The starting design was a helical minibinder of 64 residues, set against a phage protein from Aeromonas.

Target sequence: MTVPELAQRVADGYRSTCGDTFQDRGVAMPLNHAEFPASIAAFVRELHKVSADDVGGEQMAALMLQGMLTGDGSRLLPSGLGLVDALLYSIVDEIHRVMKDIADTGSPAALAMLLRIGEFKS

Starting binder: SATELAPRLKRFIEDALKEVKNEEIKKEFEEILKELMENREDEEKVRELLQKATKVYFKFIMSQ

Predicted complex (target, then binder):
């Protein structure tokens, strides 16, 4: 299976357990779009670049994604679910921090974006 | 923030430890967990530990 196909299976496994929306601190991320599996794929591909092992990209990314799934590929292992959950939190935390920095500089566009994040929370 | 990421990272490591059989890899996860608990309020350190734990997890997956 390709990295995009495996990332889609990982995304589907997370959604079947945790639902179609990730919410944290006023950010709500819909998980039923292509951006979610794409973010999983990008994360796993980037791990290869920062590894001390000089092991080539796409095959190793596929092996990592396969290892997060049960042998039949139908659901995430507990550790795979935990990794996706931590990744989503880290993405939301970074989004929230960047938007706060932009808003603190007084940018009208950034302030409007930060208020939209608050609306999603409520 | 470290106060929200640290518990999620702790859960990830604890779940991975239940799955790992290789003692060397288990030790690597245990060292990261210890360092996390000592530094759970340090945002930069918690992010560093997430990267380290992800690399150890990759090593775990490749060892199976």
């Amino acid at each position: 299976m390709t990295v995009p196909e495996l990332a889609q299976r990982v995304a589907d496994g997370y959604r079947s357990t945790c639902g179609d929306t990730f919410q944290d601190r006023g950010v709500a991320m819909p998980l039923n779009h292509a951006e979610f599996p794409a973010s999983i794929a990008a994360f796993v591909r980037e791990l290869h670049k920062v590894s001390a092992d000089d092991v080539g990209g796409e095959q190793m990314a596929a092996l990592m994604l396969q290892g997060m799934l049960t042998g039949d590929g139908s659901r995430l292992l507990p550790s795979g679910l935990g990794l996706v959950d931590a990744l989503l939190y880290s993405i939301v935390d970074e989004i929230h921090r960047v938007m706060k920095d932009i808003a603190d500089t007084g940018s009208p566009a950034a302030l409007a974006m930060l208020l939209r994040i608050g609306e999603f929370k409520s | 923030s470290a106060t929200e990421l640290a518990p999620r990272l702790k859960r990830f490591i604890e779940d991975a430890l239940k799955e790992v059989k290789n003692e060397e890899i288990k030790k690597e996860f245990e060292e990261i967990l210890k360092e996390l608990m000592e530094n759970r309020e340090d945002e930069e350190k918690v992010r560093e530990l997430l990267q380290k734990a992800t690399k150890v997890y990759f090593k775990f997956i490749m060892s199976q």

Binder helix 1 lay along the target's surface from Pro78 to Tyr89, while helix 3 covered a hydrophobic patch that included the target's Phe43, Leu47, Met60 and Met64. All structures and binding outcomes here were computed, not measured.

## Trial 1: Arg47 and Thr54

Mutating arginine 47 to glutamine and threonine 54 to tryptophan produced far weaker predicted binding. Arg47 had formed a salt bridge with target Asp93, and Thr54 had rested against target Phe43 and Leu47. The variant could not be placed reliably; lost charge or added bulk could have been responsible.

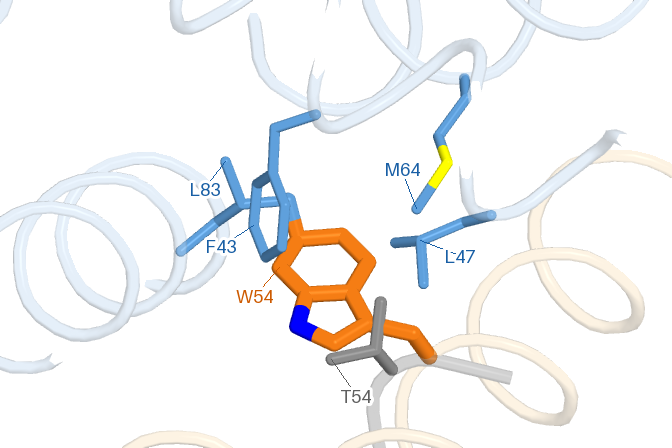
Threonine 54 (old, gray) to tryptophan (new, orange), with the target's Phe43, Leu47, Met64 and Leu83 in blue. Only one of the repeated predictions is pictured each time, with dashes for its possible hydrogen bonds; the text counts only contacts that most of the models share.

## Trial 2: Ile25 and Phe58

For predicted binding, isoleucine 25 to valine with phenylalanine 58 to tyrosine was beneficial. Position 25, in helix 2, had no lasting target contact either way. Tyr58 retained the ring's contacts with target Met60 and Met64 and also reached His48, a plausible partner for its polar tip. The pair became the baseline.

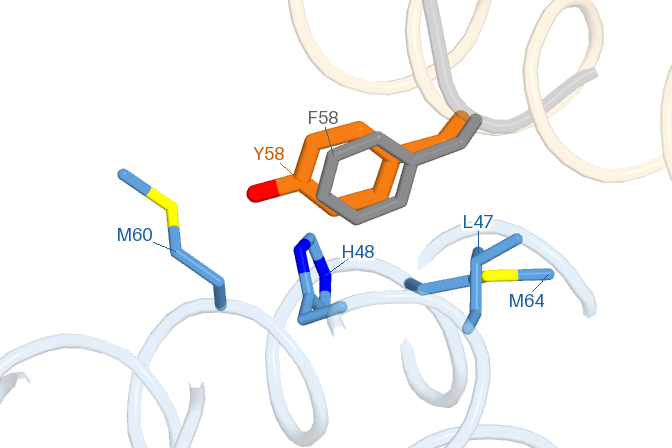
Phenylalanine 58 to tyrosine, near target Leu47, His48, Met60 and Met64.

## Trial 3: Asp15 and Arg47

For aspartate 15 to alanine with arginine 47 to lysine, the computed verdict was favorable. Ala15 added target Ser79 to the existing Pro78 contact, perhaps fitting more easily without a charge. Lys47 only grazed target Asp93, giving up the salt bridge but also the closeness to positively charged Arg97. Both were kept, their separate effects unknown.

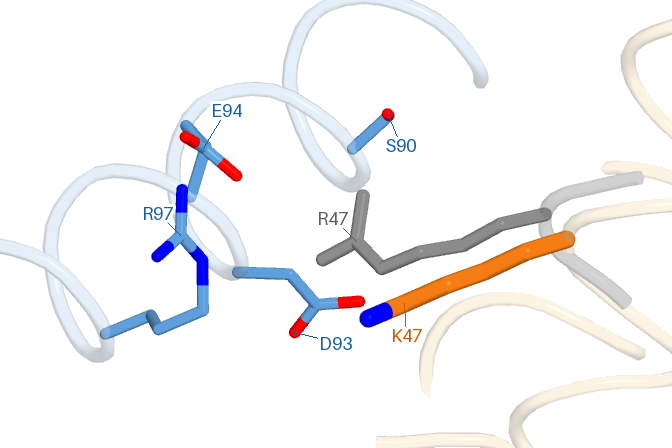
Arginine 47 to lysine, near target Ser90, Asp93, Glu94 and Arg97.

## Trial 4: Ile61

Per the model, isoleucine 61 to glutamate moved binding sharply downward from the baseline. Both side chains lay against target Gly67, and binder Tyr57 even gained a hydrogen bond to that glycine's backbone. The likely cost was pressing a charge against a largely nonpolar surface.

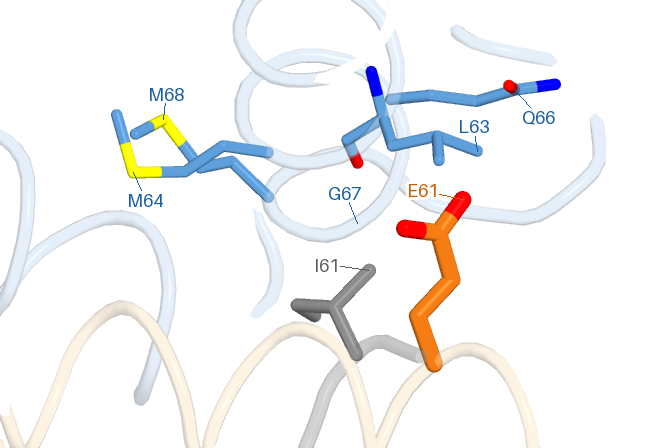
Isoleucine 61 to glutamate, near target Leu63, Met64, Gln66, Gly67 and Met68.

## Trial 5: Ala15 and Leu50

Alanine 15 to glutamine with leucine 50 to threonine gave weaker predicted binding. Gln15 still met target Pro78 and Ser79. Leu50 had brushed target Ala86 and Ser90, whereas the smaller threonine brushed only Ser90. Binder Arg8 gained contact with target Asp85, and binder Glu4 lost target Arg25. These modest shifts singled out neither mutation.

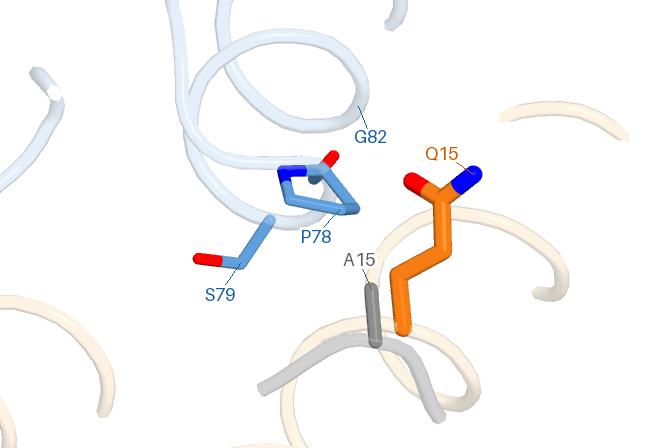
Alanine 15 to glutamine, beside target Pro78, Ser79 and Gly82.

## Trial 6: Leu5 and Tyr57

As far as modelled binding went, leucine 5 to tyrosine with tyrosine 57 to phenylalanine was highly detrimental. Leu5 had sat against target Ala86 and Tyr89. Tyr57 had nestled among target Met64, Met68 and Leu83, hydrogen bonding to Ser79. No dependable pose emerged, possibly through crowding at 5 or the missing hydroxyl at 57.

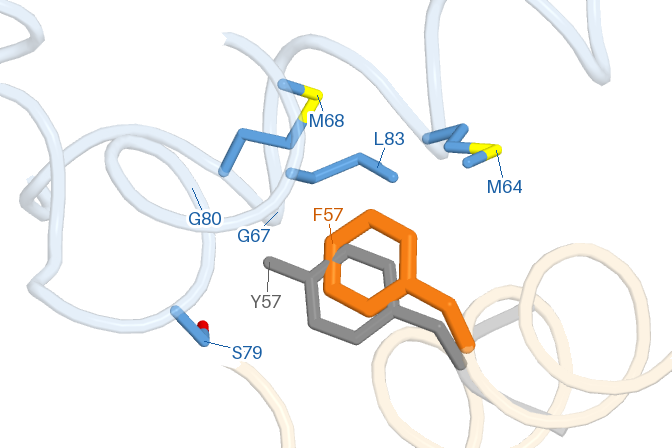
Tyrosine 57 to phenylalanine, overlaid on the earlier pose with target Met64, Met68, Ser79 and Leu83.

## Trial 7: Phe12 and Tyr57

Looking at phenylalanine 12 to alanine with tyrosine 57 to alanine, the prediction was strongly unfavorable. Phe12 had covered target Ser79, Gly82 and Leu83, sharing the serine and leucine with Tyr57. Removing both rings presumably hollowed out the interface, and the binder's position became uncertain.

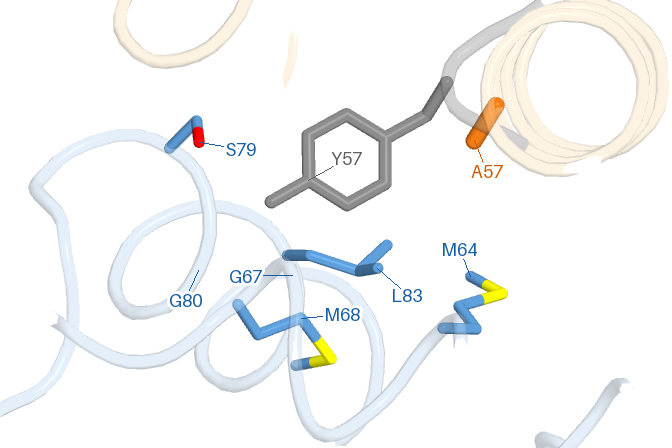
Tyrosine 57 to alanine, superimposed on the earlier pose near target Met64, Met68, Ser79 and Leu83.

## Trial 8: Glu43

With glutamate 43 to leucine, modelled binding moved upward. The glutamate had sat near target Asp93, negative against negative, and leucine probably helped by replacing that repulsion with simple contact. Binder Lys47 also gained a salt bridge to target Glu94, and binder Leu5 reached target Ser90. Leu43 joined the baseline.

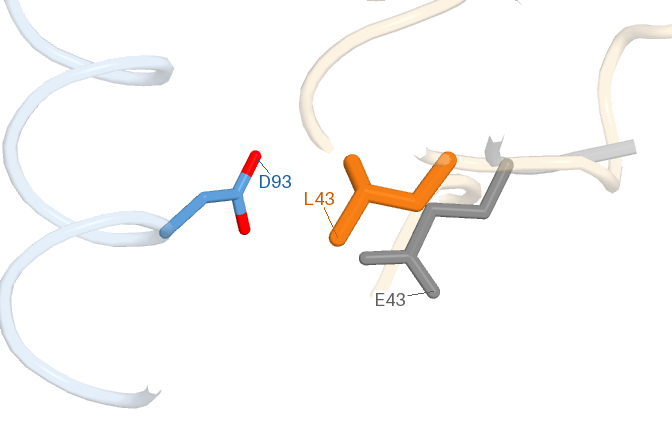
Glutamate 43 to leucine, beside target Asp93.

## Trial 9: Leu5 and Glu19

Leucine 5 to methionine with glutamate 19 to aspartate produced much weaker predicted binding, with no trustworthy pose. Leu5 had touched target Ala86, Tyr89 and Ser90, while Glu19 had hydrogen bonded to the side chain and backbone of target Ser79. The shorter aspartate may have fallen out of reach, though the flexible methionine could also have mattered.

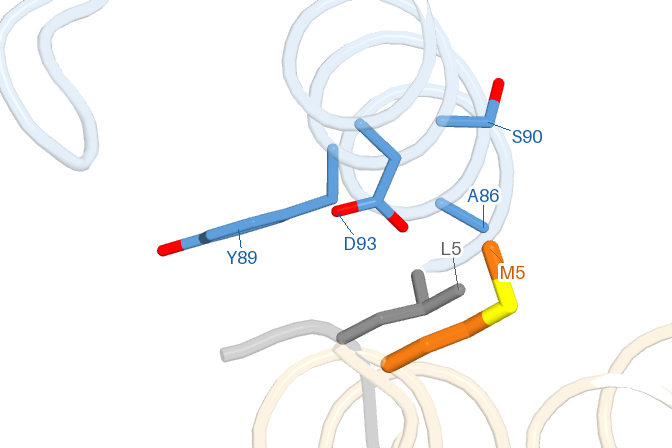
Leucine 5 to methionine, near target Ala86, Tyr89, Ser90 and Asp93.

## Trial 10: Lys55

For computed binding, lysine 55 to arginine was detrimental. In the baseline, the lysine made no consistent target contact. Arginine reached target Val50, and binder Glu4 gained a salt bridge with target Arg25. These additions did not explain the decline.

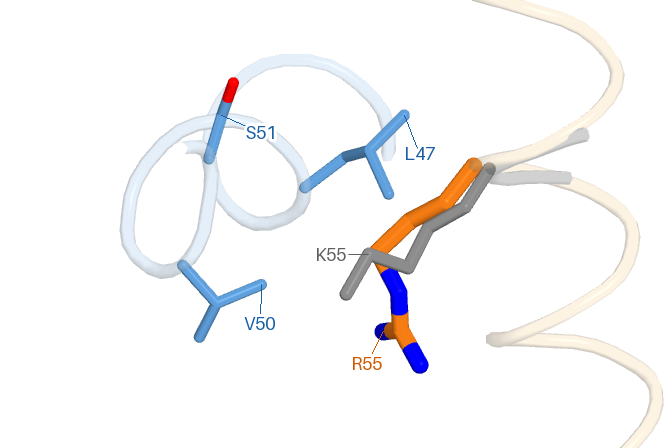
Lysine 55 to arginine, near target Leu47, Val50 and Ser51.

## Trial 11: Tyr57

On tyrosine 57 to leucine, the model's verdict was very unfavorable, and the binding arrangement was unresolved. Leucine was hydrophobic, but offered neither a flat ring for target Met64, Met68 and Leu83 nor a hydroxyl for Ser79. Nonpolar character alone was apparently insufficient.

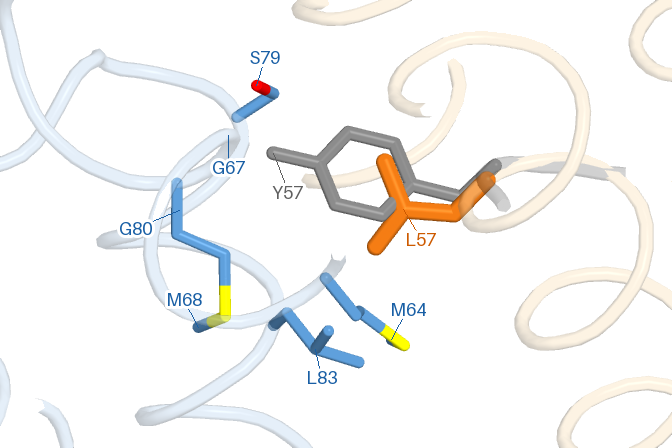
Tyrosine 57 to leucine, placed on the earlier pose among target Met64, Met68, Ser79 and Leu83.

## Trial 12: Arg8 and Phe12

After arginine 8 to phenylalanine and phenylalanine 12 to alanine, predicted binding fell steeply. Arg8 had formed a salt bridge with target Asp85, touched Ala86 and hydrogen bonded to Tyr89. Phenylalanine could supply neither polar interaction, and Ala12 lacked the ring that had covered target Gly82 and Leu83. Either loss might explain why no reliable pose was found.

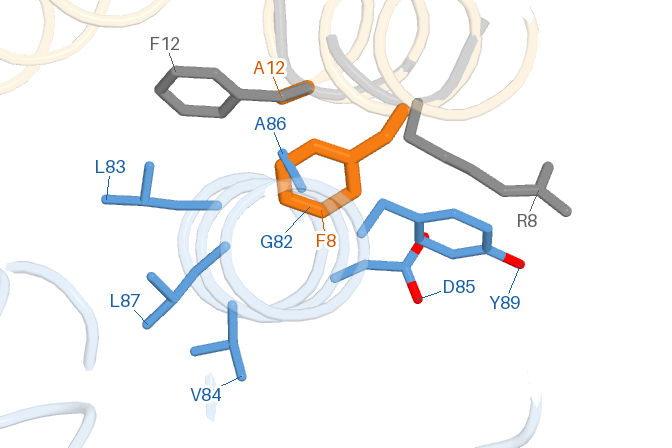
Arginine 8 to phenylalanine and phenylalanine 12 to alanine, overlaid on the earlier pose with target Gly82, Leu83, Asp85 and Tyr89.

## Trial 13: Leu43 and Leu50

Leucine 43 to methionine with leucine 50 to tryptophan yielded far weaker modelled binding. Met43 left target Asp93 and just skimmed Tyr89, while Trp50 pressed on target Ala86, which leucine had only brushed. Binder Arg8 and Arg11 gained salt bridges to target Asp24 and Asp85, respectively, but Arg8 lost its Tyr89 hydrogen bond and binder Leu5 lost Ala86 and Ser90. The large ring may have displaced helix 1.

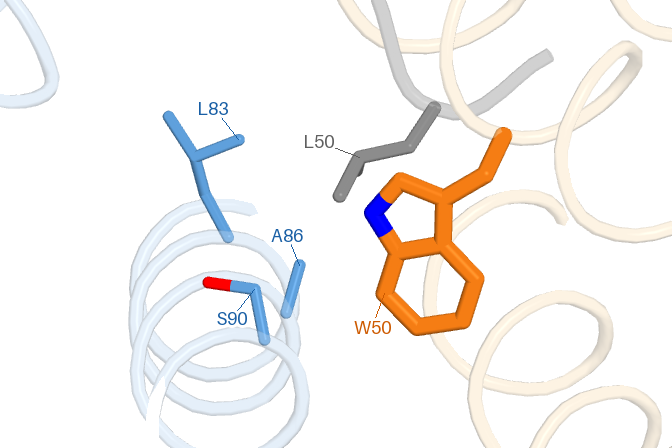
Leucine 50 to tryptophan, near target Leu83, Ala86 and Ser90.

## Trial 14: Tyr57

As for predicted binding, tyrosine 57 to glutamine was severely detrimental, leaving the pose in doubt. Glutamine could in principle hydrogen bond, but it lacked the ring that had lain among target Met64, Met68 and Leu83. Together with the leucine result, this suggested a need for tyrosine's size and shape, perhaps with its hydroxyl too.

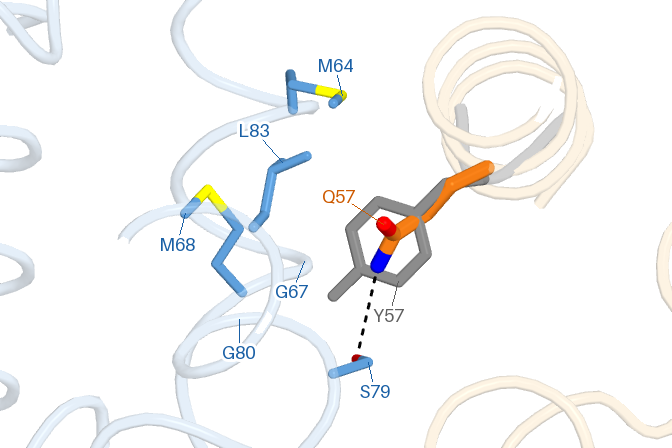
Tyrosine 57 to glutamine, with target Met64, Met68, Ser79 and Leu83.

## Trial 15: Gln51

Looking at glutamine 51 to tryptophan, the computed verdict was heavily unfavorable. Glutamine had no stable target contact; tryptophan reached target Met60, and binder Leu50 settled against target Ala86. However, binder Thr54 lost target Leu47 and binder Glu4 lost target Arg25, suggesting that the added bulk disturbed the existing fit.

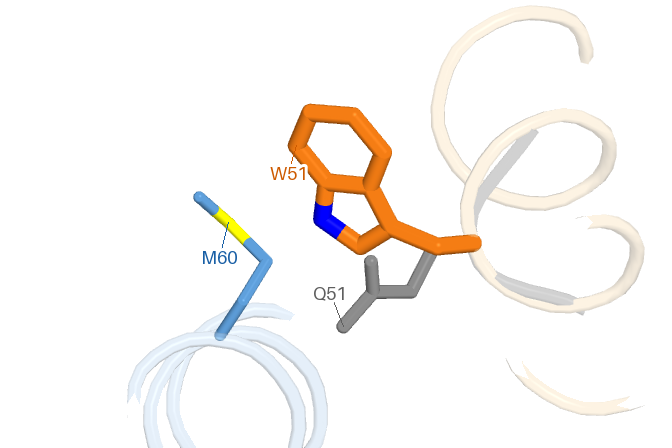
Glutamine 51 to tryptophan beside target Met60, with the old binder superimposed on the new pose.

## Trial 16: Phe12

Per the model, phenylalanine 12 to glutamate sent binding far below the baseline, with no clear docking position. A carboxylate was probably a poor substitute for a ring over target Gly82 and Leu83, especially with acidic Asp85 nearby. The result agreed with the paired trials that had put alanine here.

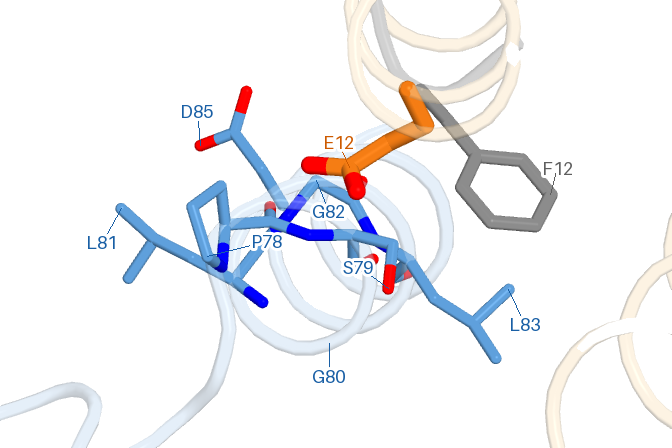
Phenylalanine 12 to glutamate, overlaid on the earlier pose near target Ser79, Gly82, Leu83 and Asp85.

## Trial 17: Pro7 and Ser63

Proline 7 to alanine with serine 63 to threonine produced tighter predicted binding. Neither position held a steady target contact, before or after. Binder Ser1 gained a backbone hydrogen bond to target Tyr89, while the binder's Glu4, Leu5 and Arg8 lost, respectively, the target's Arg25, Ala86 and the Tyr89 hydrogen bond. The contacts left the gain unexplained, though removing proline may have steadied helix 1. Both mutations were kept.

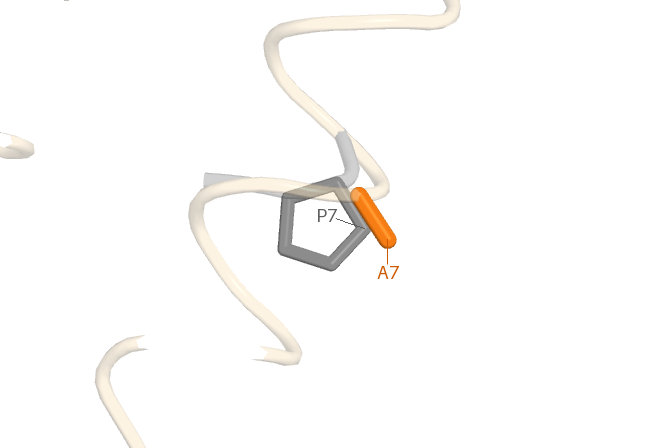
Proline 7 to alanine, with no target residue close enough to show.

## The resulting design

The best design overall carried Ala7, Ala15, Val25, Leu43, Lys47, Tyr58 and Thr63. Its predicted binding was far better than the starting design's, and its interface was modelled with confidence.

Final binder: SATELAARLKRFIEAALKEVKNEEVKKEFEEILKELMENREDLEKVKELLQKATKVYYKFIMTQ

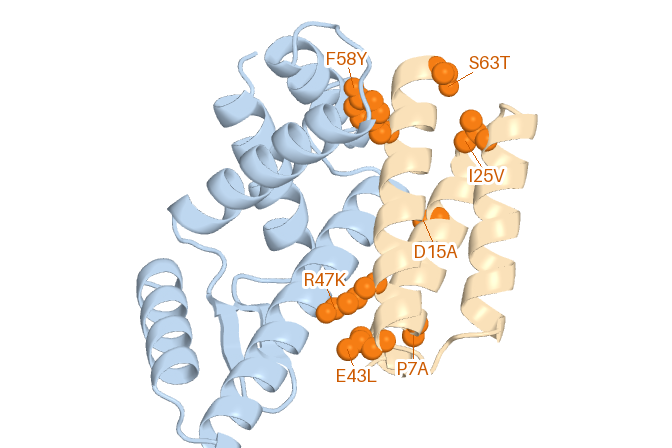
The final complex, with the target pale blue, the binder pale orange and the mutated side chains as orange spheres.

The predictions favored an aromatic core on the binder: Phe12 over target Gly82 and Leu83, and Tyr57 among target Met64, Met68 and Leu83, hydrogen bonding to Ser79. They also favored nonpolar Ile61 against target Gly67, and neutral leucine over glutamate at binder position 43, near target Asp93 and finally touching Arg97.

Support for other binder residues came only from paired mutations: small Ala15 by target Pro78, Leu5 against Tyr89, compact Thr54 against Phe43 and Leu47, and Tyr58 reaching His48. The same held for the polar links from binder Arg8 to target Asp85, Glu19 to Ser79, and Lys47 to Glu94.

The predictions argued against losing either core ring, putting negative charge at binder positions 12, 43 or 61, or enlarging residues 51 and 55 to tryptophan and arginine. Tryptophan at 50 or 54 was also suspect, though never tested alone. Preserving the existing fit generally fared better than adding contacts through bulk.